Client: What surface of the target does this binder cover?

Consultant: A patch of helices and loops on a probable nicotinate-nucleotide adenylyltransferase from Gammaproteobacteria. It combines a stretch rich in histidine and tryptophan with a nonpolar valine and phenylalanine, flanked by positive charges. The 66-residue minibinder meets it with two helices.

Client: Here is the target sequence: MIAVFGGTFDPVHFAHLKMAQAVRVALGVDELRLLPCGRPPHRVPTEASVEQRRSMLEMALEDQPGLIMDDRELSRPGPSYMVDTLASMRQQYPADPIVLIMGLDALSALHRWHHWQDLFQYAHILVLGRPGYKASENKVLSSFLSSRWSQDLADLSSHPSGRIISLDLGLIDVSSTQIRDKIAHGEDVSTLLPQTVYEYIQAQGLYT

And the starting binder: MTKYEEALEDLIEFFKDFFDILGDYMEQNGYDPNDPAQVFKAFLEHEPQLREAFIAFFADIYRQLQ

Structure prediction before any mutation:
């Protein structure tokens, strides 16, 4: 089983690390891959450069057993699409289960992702949190997902791809956007980040 | 509200959401939404991937009306 947690990590923070460790334990895997996105298509560019985000993630993972970086998107030219990343992984691992980890906010917008239906050809999705009725939930998305929901984590090991499952870990809701906003307003974020990442942000003058 | 009225509301929402997805696809790929030929071309490129959602949606509608 190959577990992947994708994100911008702009910056990486303790909520990312805690979620990744909790998912790694819940899946019973020795490794979980944090996968920084390269160049997000059709979005405002990240504030930190690719190299700065890579550096911060390297620093954050130094003392995190079982968490590793997969930097394949950072070396790829052009826009970053998760479907291409998962296709690349499937080529490298033809038969292994691949699990893409995401939050509820990412799931609710999944229908906006480039070739989003094709993701299930390459991977399972593990969503963090409990999906419920929301007025803004897309009916095409919910209909597509309706036959793919599983209630058993063992399904993620029994098939290489094609399933979606929810896992509620009761984790802290802190975001990179909140951290960036705090830094821009001169607030102290030193308790929300690994010390090495916090020092790097200050040395680079990031998010000011 | 009757089960038929609920099913009609779901159908209307499904097609609104479908056209939102098609509109996003067209914008991402530089299609002109005011050119019917380009709208239809975008639909044909995207339709095979949405077919499963259509089938699942209507199967659910039929179950609701039982």
């Amino acid at each position: 089983m190959i577990a992947v947690f994708g994100g911008t990590f702009d910056p990486v923070h303790f909520a990312h690390l805690k979620m990744a460790q909790a998912v790694r334990v819940a899946l019973g895997v020795d490794e979980l891959r944090l996968l920084p996105c390269g160049r997000p298509p059709h979005r405002v560019p990240t504030e930190a450069s690719v190299e700065q985000r890579r550096s911060m993630l390297e620093m954050a993972l130094e003392d995190q057993p079982g968490l590793i970086m997969d930097d394949r998107e950072l070396s790829r030219p052009g826009p970053s699409y998760m479907v291409d990343t998962l296709a690349s992984m499937r080529q490298q691992y033809p038969a292994d289960p691949i699990v893409l980890i995401m939050g509820l906010d990412a799931l609710s917008a999944l229908h906006r992702w480039h070739h989003w239906q094709d993701l299930f050809q390459y991977a399972h999705i593990l969503v963090l949190g409990r999906p419920g009725y929301k007025a803004s939930e897309n009916k095409v998305l919910s209909s597509f997902l309706s036959s793919r929901w599983s209630q058993d984590l063992a399904d993620l090991s029994s098939h290489p791809s094609g399933r979606i499952i929810s896992l509620d870990l009761g984790l802290i809701d802190v975001s990179s956007t909140q951290i960036r906003d705090k830094i821009a307003h001169g607030e102290d974020v030193s308790t929300l980040l690994p010390q090495t990442v916090y020092e790097y942000i200050q040395a680079q003058g990031l998010y000011t | 509200m009757t089960k038929y009225e609920e099913a009609l509301e779901d159908l209307i929402e499904f097609f609104k959401d479908f056209f939102d997805i098609l509109g996003d696809y067209m914008e991402q790929n530089g299609y002109d939404p005011n050119d019917p030929a380009q709208v239809f071309k975008a639909f044909l490129e995207h339709e095979p991937q949405l077919r499963e959602a259509f089938i699942a949606f209507f199967a659910d509608i039929y179950r609701q009306l039982q």

Consultant: All structures and binding effects here are computed, not measured. Each variant is compared with the baseline, the best design so far. Mutations always refer to the binder.

Client: What does Glu52His + Ala53Met do?

Consultant: It ranks far worse. On the second helix, Glu52 forms a salt bridge with target Arg148, and Ala53 rests against target Val140 and Phe144. The variant has no reliable placement. Lost charge or crowding by methionine could each be responsible.

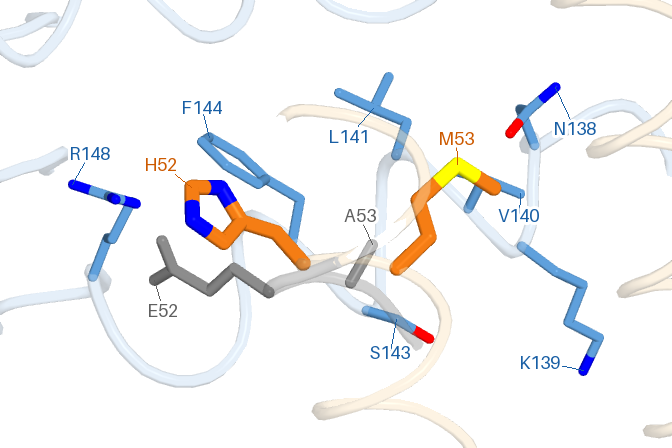
Glu52His + Ala53Met is overlaid on the baseline pose near target Val140, Phe144 and Arg148, with old side chains gray, new ones orange and target residues blue. In every panel, a dashed line is a polar contact in that particular model; a bond that most other predictions lack is treated as absent in the text.

Client: And Asp17Leu?

Consultant: That is expected to be a much weaker binder. Asp17, on the first helix, lies against target Asn138 and hydrogen-bonds to the backbone of Lys139. Leucine cannot make that bond, which may be why no convincing pose emerges.

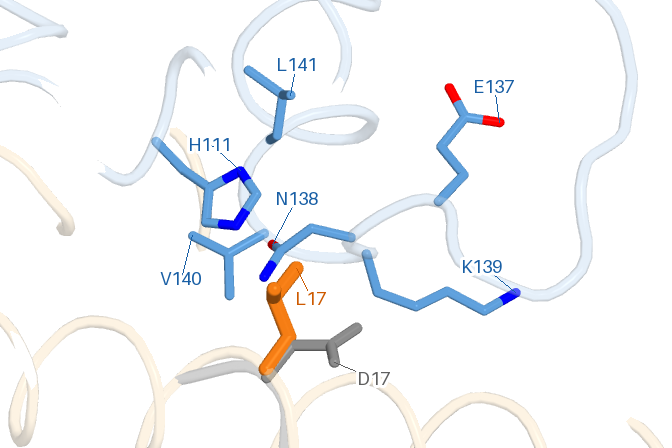
Asp17Leu is overlaid on the baseline pose beside target Asn138 and Lys139.

Client: How about Phe18Asp + Gln28His?

Consultant: The calculation strongly disfavors it. On the first helix, Phe18 grazes target Val140, while Gln28 touches target His42 and hydrogen-bonds to the Arg112 backbone. The variant's placement is uncertain. Aspartate may disturb nonpolar packing, or histidine may miss the bond.

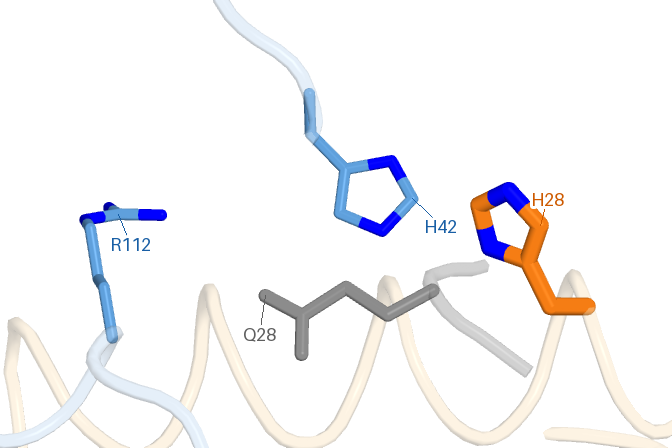
Gln28His is overlaid on the baseline pose near target His42 and Arg112.

Client: What about Asp10Asn + Asp24Lys?

Consultant: It ranks far lower. These first-helix aspartates form salt bridges with target Lys139 and Arg112, respectively. Neutralizing one and reversing the other probably suits this positive surface poorly, though there is no dependable pose to inspect.

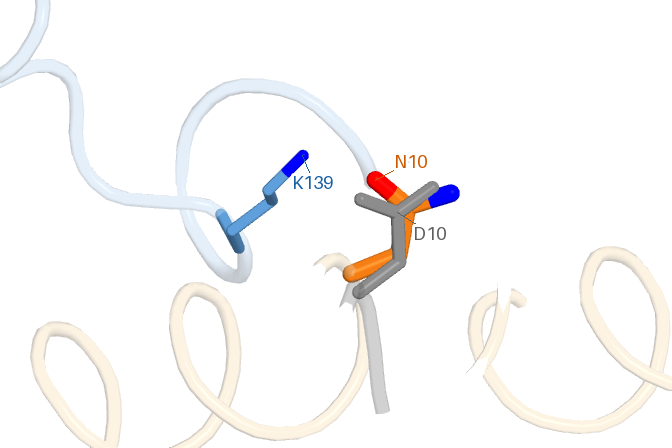
Asp10Asn is overlaid on the baseline pose beside target Lys139.

Client: And Phe14Val + Ala56Gln?

Consultant: That pair is far inferior by the score. Phe14, on the first helix, leans on target Lys139 and Val140, and Ala56, on the second, meets target Ser143. The variant cannot be placed confidently. Valine may leave a gap, or glutamine may need too much room.

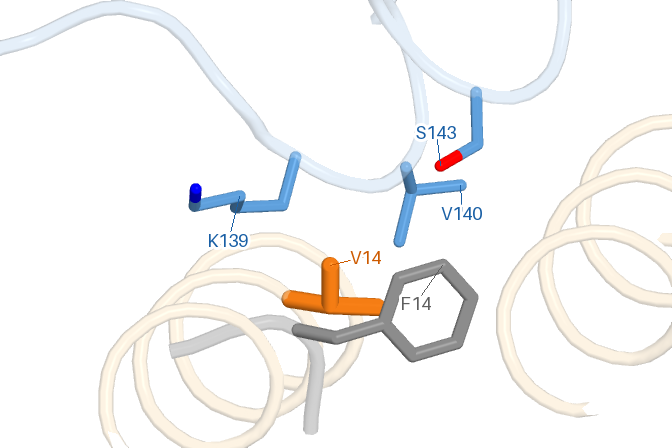
Phe14Val is overlaid on the baseline pose near target Lys139, Val140 and Ser143.

Client: How does Asp17Glu fare?

Consultant: It ranks worse, with no trustworthy pose. Glutamate keeps the charge but adds a carbon, so the bond to the target's Lys139 backbone seems to depend on reach as well as chemistry.

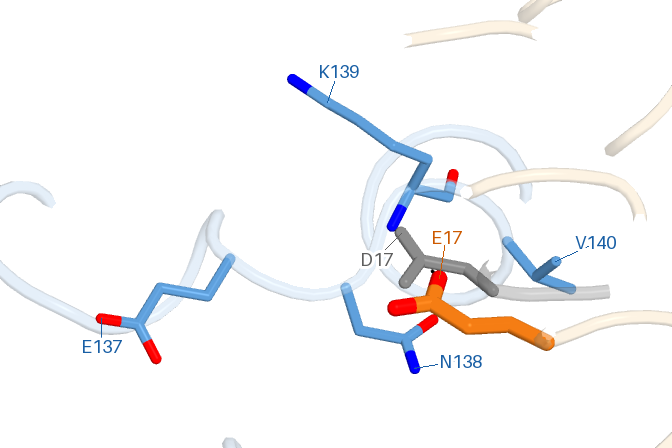
Asp17Glu is shown with target Asn138 and Lys139.

Client: What about His46Leu?

Consultant: This is expected to be a much stronger binder, and it becomes the baseline. Either side chain at this second-helix position only brushes target Gln117. New hydrogen bonds appear elsewhere: binder Gln28 to the backbone of target His115, binder Asn29 to that histidine, and binder Gln49 to target Gln117. Leucine may act indirectly, by settling the helices.

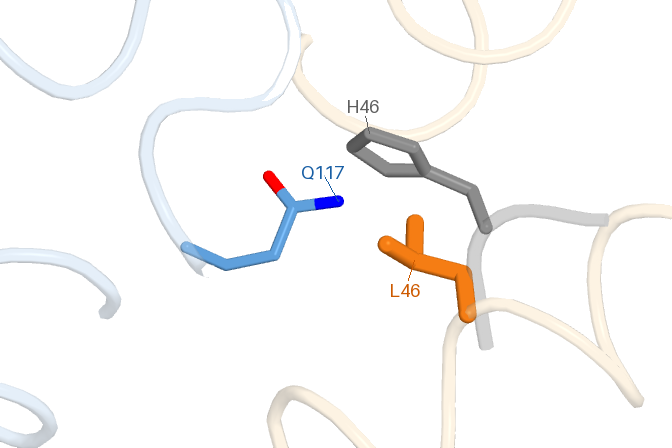
His46Leu is shown beside target Gln117.

Client: And Asp24Asn?

Consultant: It ranks about the same and is not kept. In this baseline Asp24 only skims target Arg112, and asparagine skims both His111 and Arg112. The negative charge appears dispensable here.

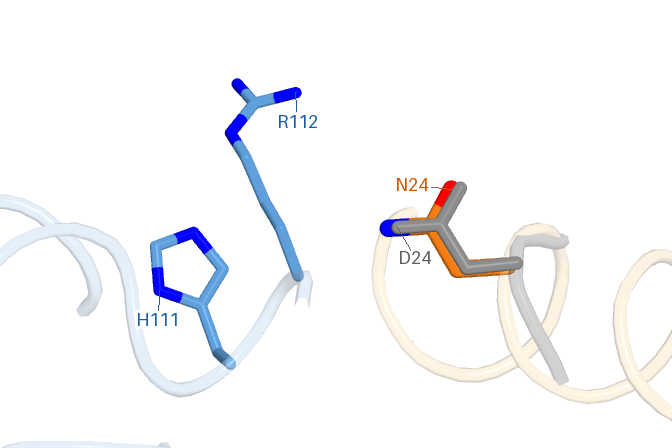
Asp24Asn is shown with target His111 and Arg112.

Client: What does Leu50Gln do?

Consultant: It is heavily disfavored by the calculation. Leu50, on the second helix, sits against target Trp116 and Phe144. Glutamine still touches Trp116 and hydrogen-bonds to it and to the target's His111 backbone, but the pose shifts. Binder Asp17 gains polar contacts, while Glu13 and Phe14 stop packing against target Lys139. The new bonds apparently cannot repay the lost packing.

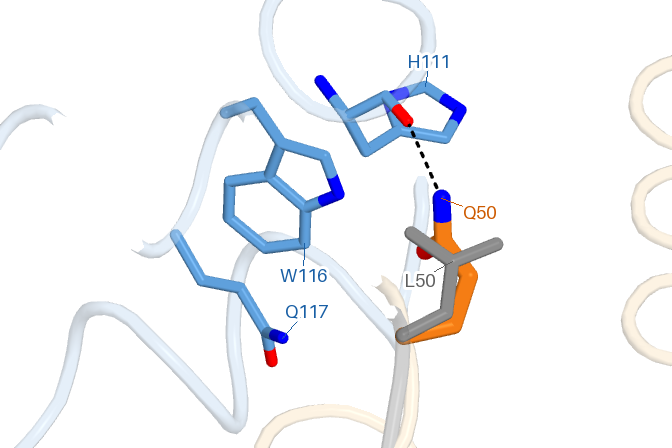
Leu50Gln is shown near target His111 and Trp116, with the old binder overlaid on the new pose.

Client: How about Ile21Met?

Consultant: It ranks much lower. Ile21, on the first helix, nestles against target His111 and Val140. Methionine keeps both and also reaches target Trp116, so the contacts do not explain the drop. A stiffer, branched side chain may fit better.

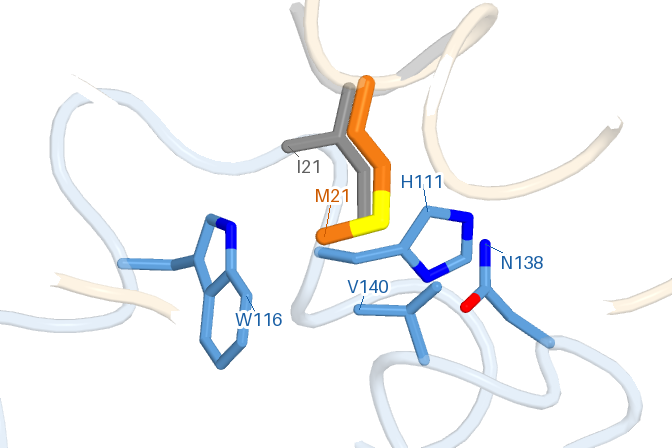
Ile21Met is shown among target His111, Trp116 and Val140.

Client: And Leu46Phe?

Consultant: By the score, it is far inferior. Phenylalanine also just brushes target Gln117, but the bonds from binder Gln28 and Asn29 to target His115 disappear. Since histidine also trails leucine here, a ring may fit this position poorly.

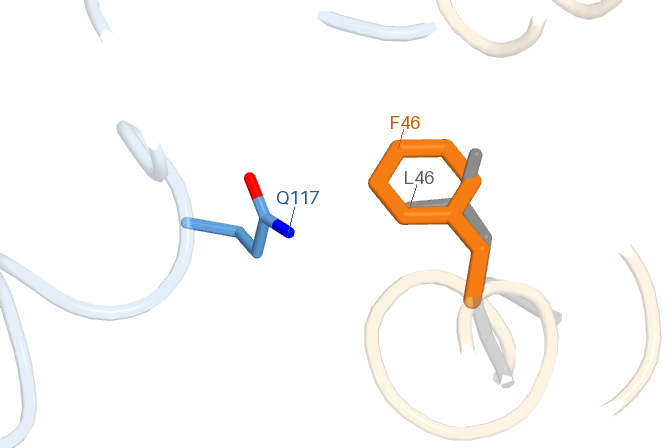
Leu46Phe is shown beside target Gln117.

Client: What happens with Asp17Ile + Glu27Met?

Consultant: A much weaker binder is expected, and its pose is unresolved. Glu27, on the first helix, has no lasting target contact. Isoleucine cannot reproduce Asp17's bond to the target's Lys139 backbone, a likely cause given Asp17Leu, although methionine may contribute.

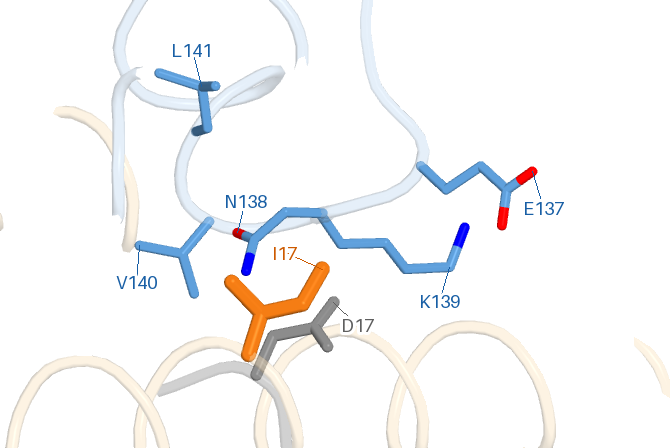
Asp17Ile is overlaid on the baseline pose near target Asn138 and Lys139.

Client: And Gln49Leu + Arg51Leu?

Consultant: The pair ranks about level with the baseline and is not kept. On the second helix, Leu49 stays against target Gln117 but gives up glutamine's hydrogen bond. Position 51 has no consistent target contact either way. The bond may be worth little, or the mutations may offset each other.

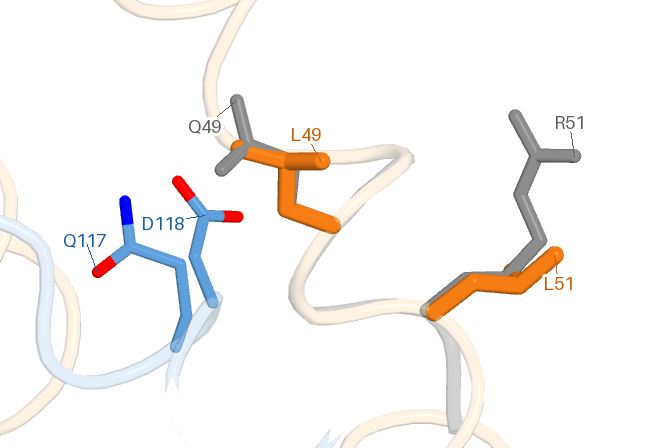
Gln49Leu + Arg51Leu is shown with target Gln117 and Asp118.

Client: How does Asp10Ala + Glu13Asn fare?

Consultant: It ranks lower. Both first-helix acids touch target Lys139, and Asp10 forms a salt bridge with it. Neither replacement keeps a stable contact, which suggests that flanking this lysine is useful, without showing which acid matters more.

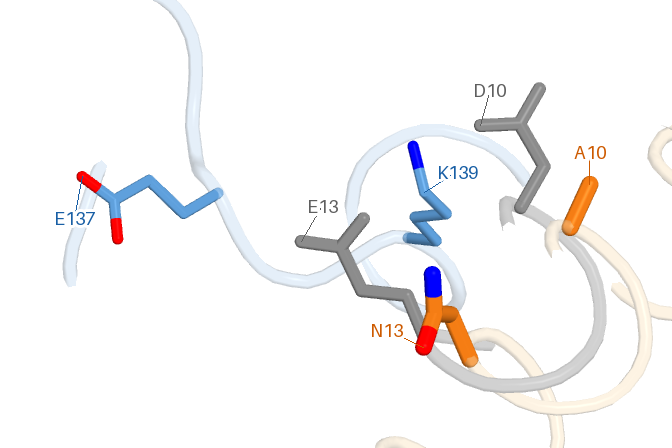
Asp10Ala + Glu13Asn is shown near target Glu137 and Lys139.

Client: What about Ile21Gln + Asn29Asp?

Consultant: The calculation disfavors it sharply and finds no reliable pose. Glutamine brings a polar group where Ile21 meets target His111 and Val140. Aspartate adds a charge where Asn29, on the same helix, hydrogen-bonds to target His115. Either could be costly.

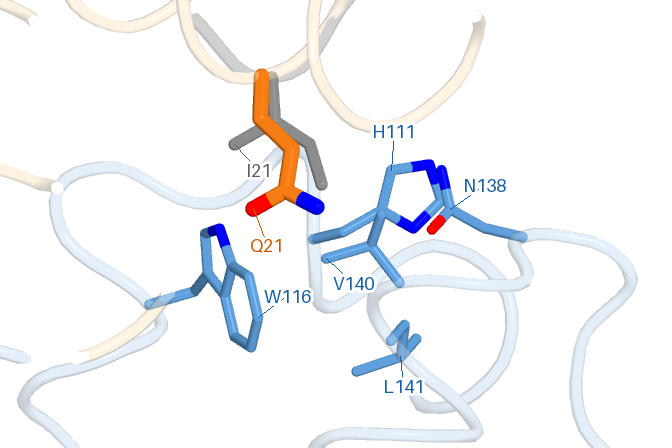
Ile21Gln is overlaid on the baseline pose near target His111, Trp116 and Val140.

Client: And Leu11Ile + Gln49Leu?

Consultant: It ranks better and becomes the baseline. Position 11, on the first helix, has no lasting target contact before or after. Leu49 gives up the hydrogen bond to target Gln117 but lies against Trp116, Gln117, Val140 and Phe144, while binder Leu50 leaves Trp116 and Phe144. Binder Tyr25 now meets target His115, binder Glu52 meets Phe144, and binder Gln28 switches its backbone partner from His115 to Arg112. Better nonpolar coverage may explain the gain, but Gln49Leu + Arg51Leu is neutral, so neither mutation earns the credit alone.

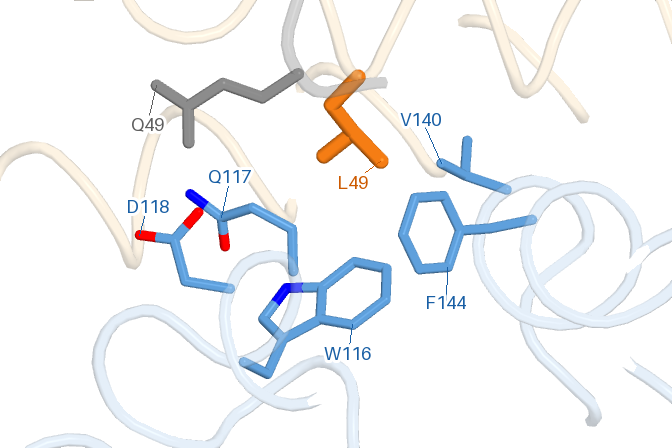
Gln49Leu is shown among target Trp116, Gln117, Val140 and Phe144.

Client: What does Asn29Glu + Leu50Asp do?

Consultant: It is inferior by the score. Glu29 loses asparagine's hydrogen bond to target His115 and only grazes His114 and His115. Asp50 hydrogen-bonds to target Gln117, where Leu50 has no steady contact in this baseline. However, binder Tyr25 leaves His115, and Leu49 leaves target Trp116 and Val140. Those losses probably outweigh the new bond.

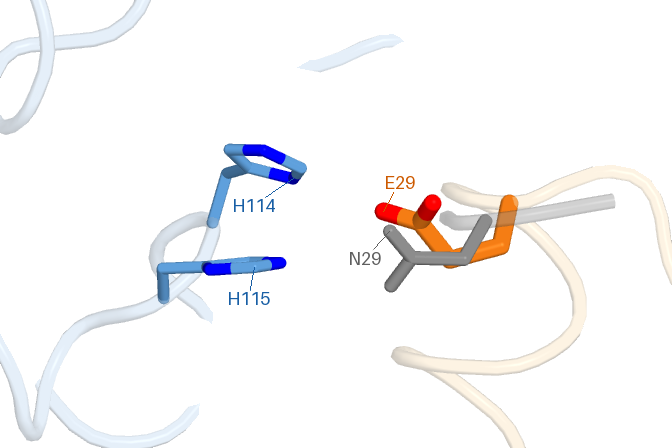
Asn29Glu is shown beside target His114 and His115.

Client: How about Phe57Asn?

Consultant: It is expected to be a far weaker binder. Phe57, on the second helix, lightly touches target Lys139 and Ser143. Asparagine hydrogen-bonds to Ser143, but binder Asp10 loses its salt bridge, and Tyr25 and Glu52 lose their packing against target His115 and Phe144. The ring may support the arrangement of the helices.

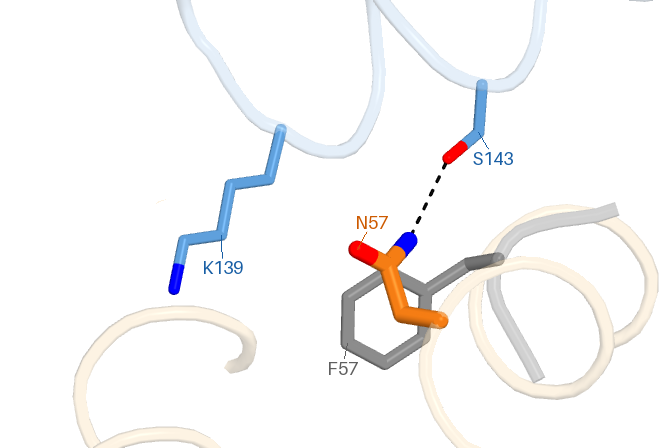
Phe57Asn is shown with target Lys139 and Ser143.

Client: Which design is best overall?

Consultant: The one carrying Leu11Ile + His46Leu + Gln49Leu. It ranks far higher than the start, and its interface is predicted with confidence. Its sequence is: MTKYEEALEDIIEFFKDFFDILGDYMEQNGYDPNDPAQVFKAFLELEPLLREAFIAFFADIYRQLQ

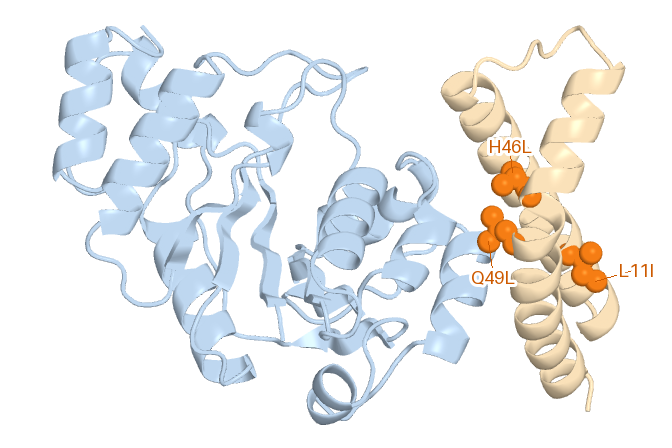
The whole final complex shows the target in pale blue and the binder in pale orange, with side chains that differ from the start as orange spheres.

Client: So what does this target want from a binder?

Consultant: The predictions favor a nonpolar center. Binder Phe14, branched Ile21, Leu49 and small Ala53 surround target Val140, with the latter two also covering Phe144 and Leu49 reaching Trp116.

Around it, they favor well-placed polar groups, especially the short Asp17 at the target's Lys139 backbone. Binder Asp10 and Glu13 flank that lysine, Glu52 pairs with target Arg148, and the amides Gln28 and Asn29 bond to the target's Arg112 backbone and His115, though the evidence for these comes from paired mutations. Position 24 accepts aspartate or asparagine. Leucine at 46 and phenylalanine at 57 are preferred despite little direct contact.

The predictions argue against lengthening Asp17 or making it nonpolar, swapping Ile21 for methionine, putting a ring at 46, or stripping the acids around the target's lysine. They also disfavor polar replacements at 50 and 57 that gain hydrogen bonds at the expense of packing.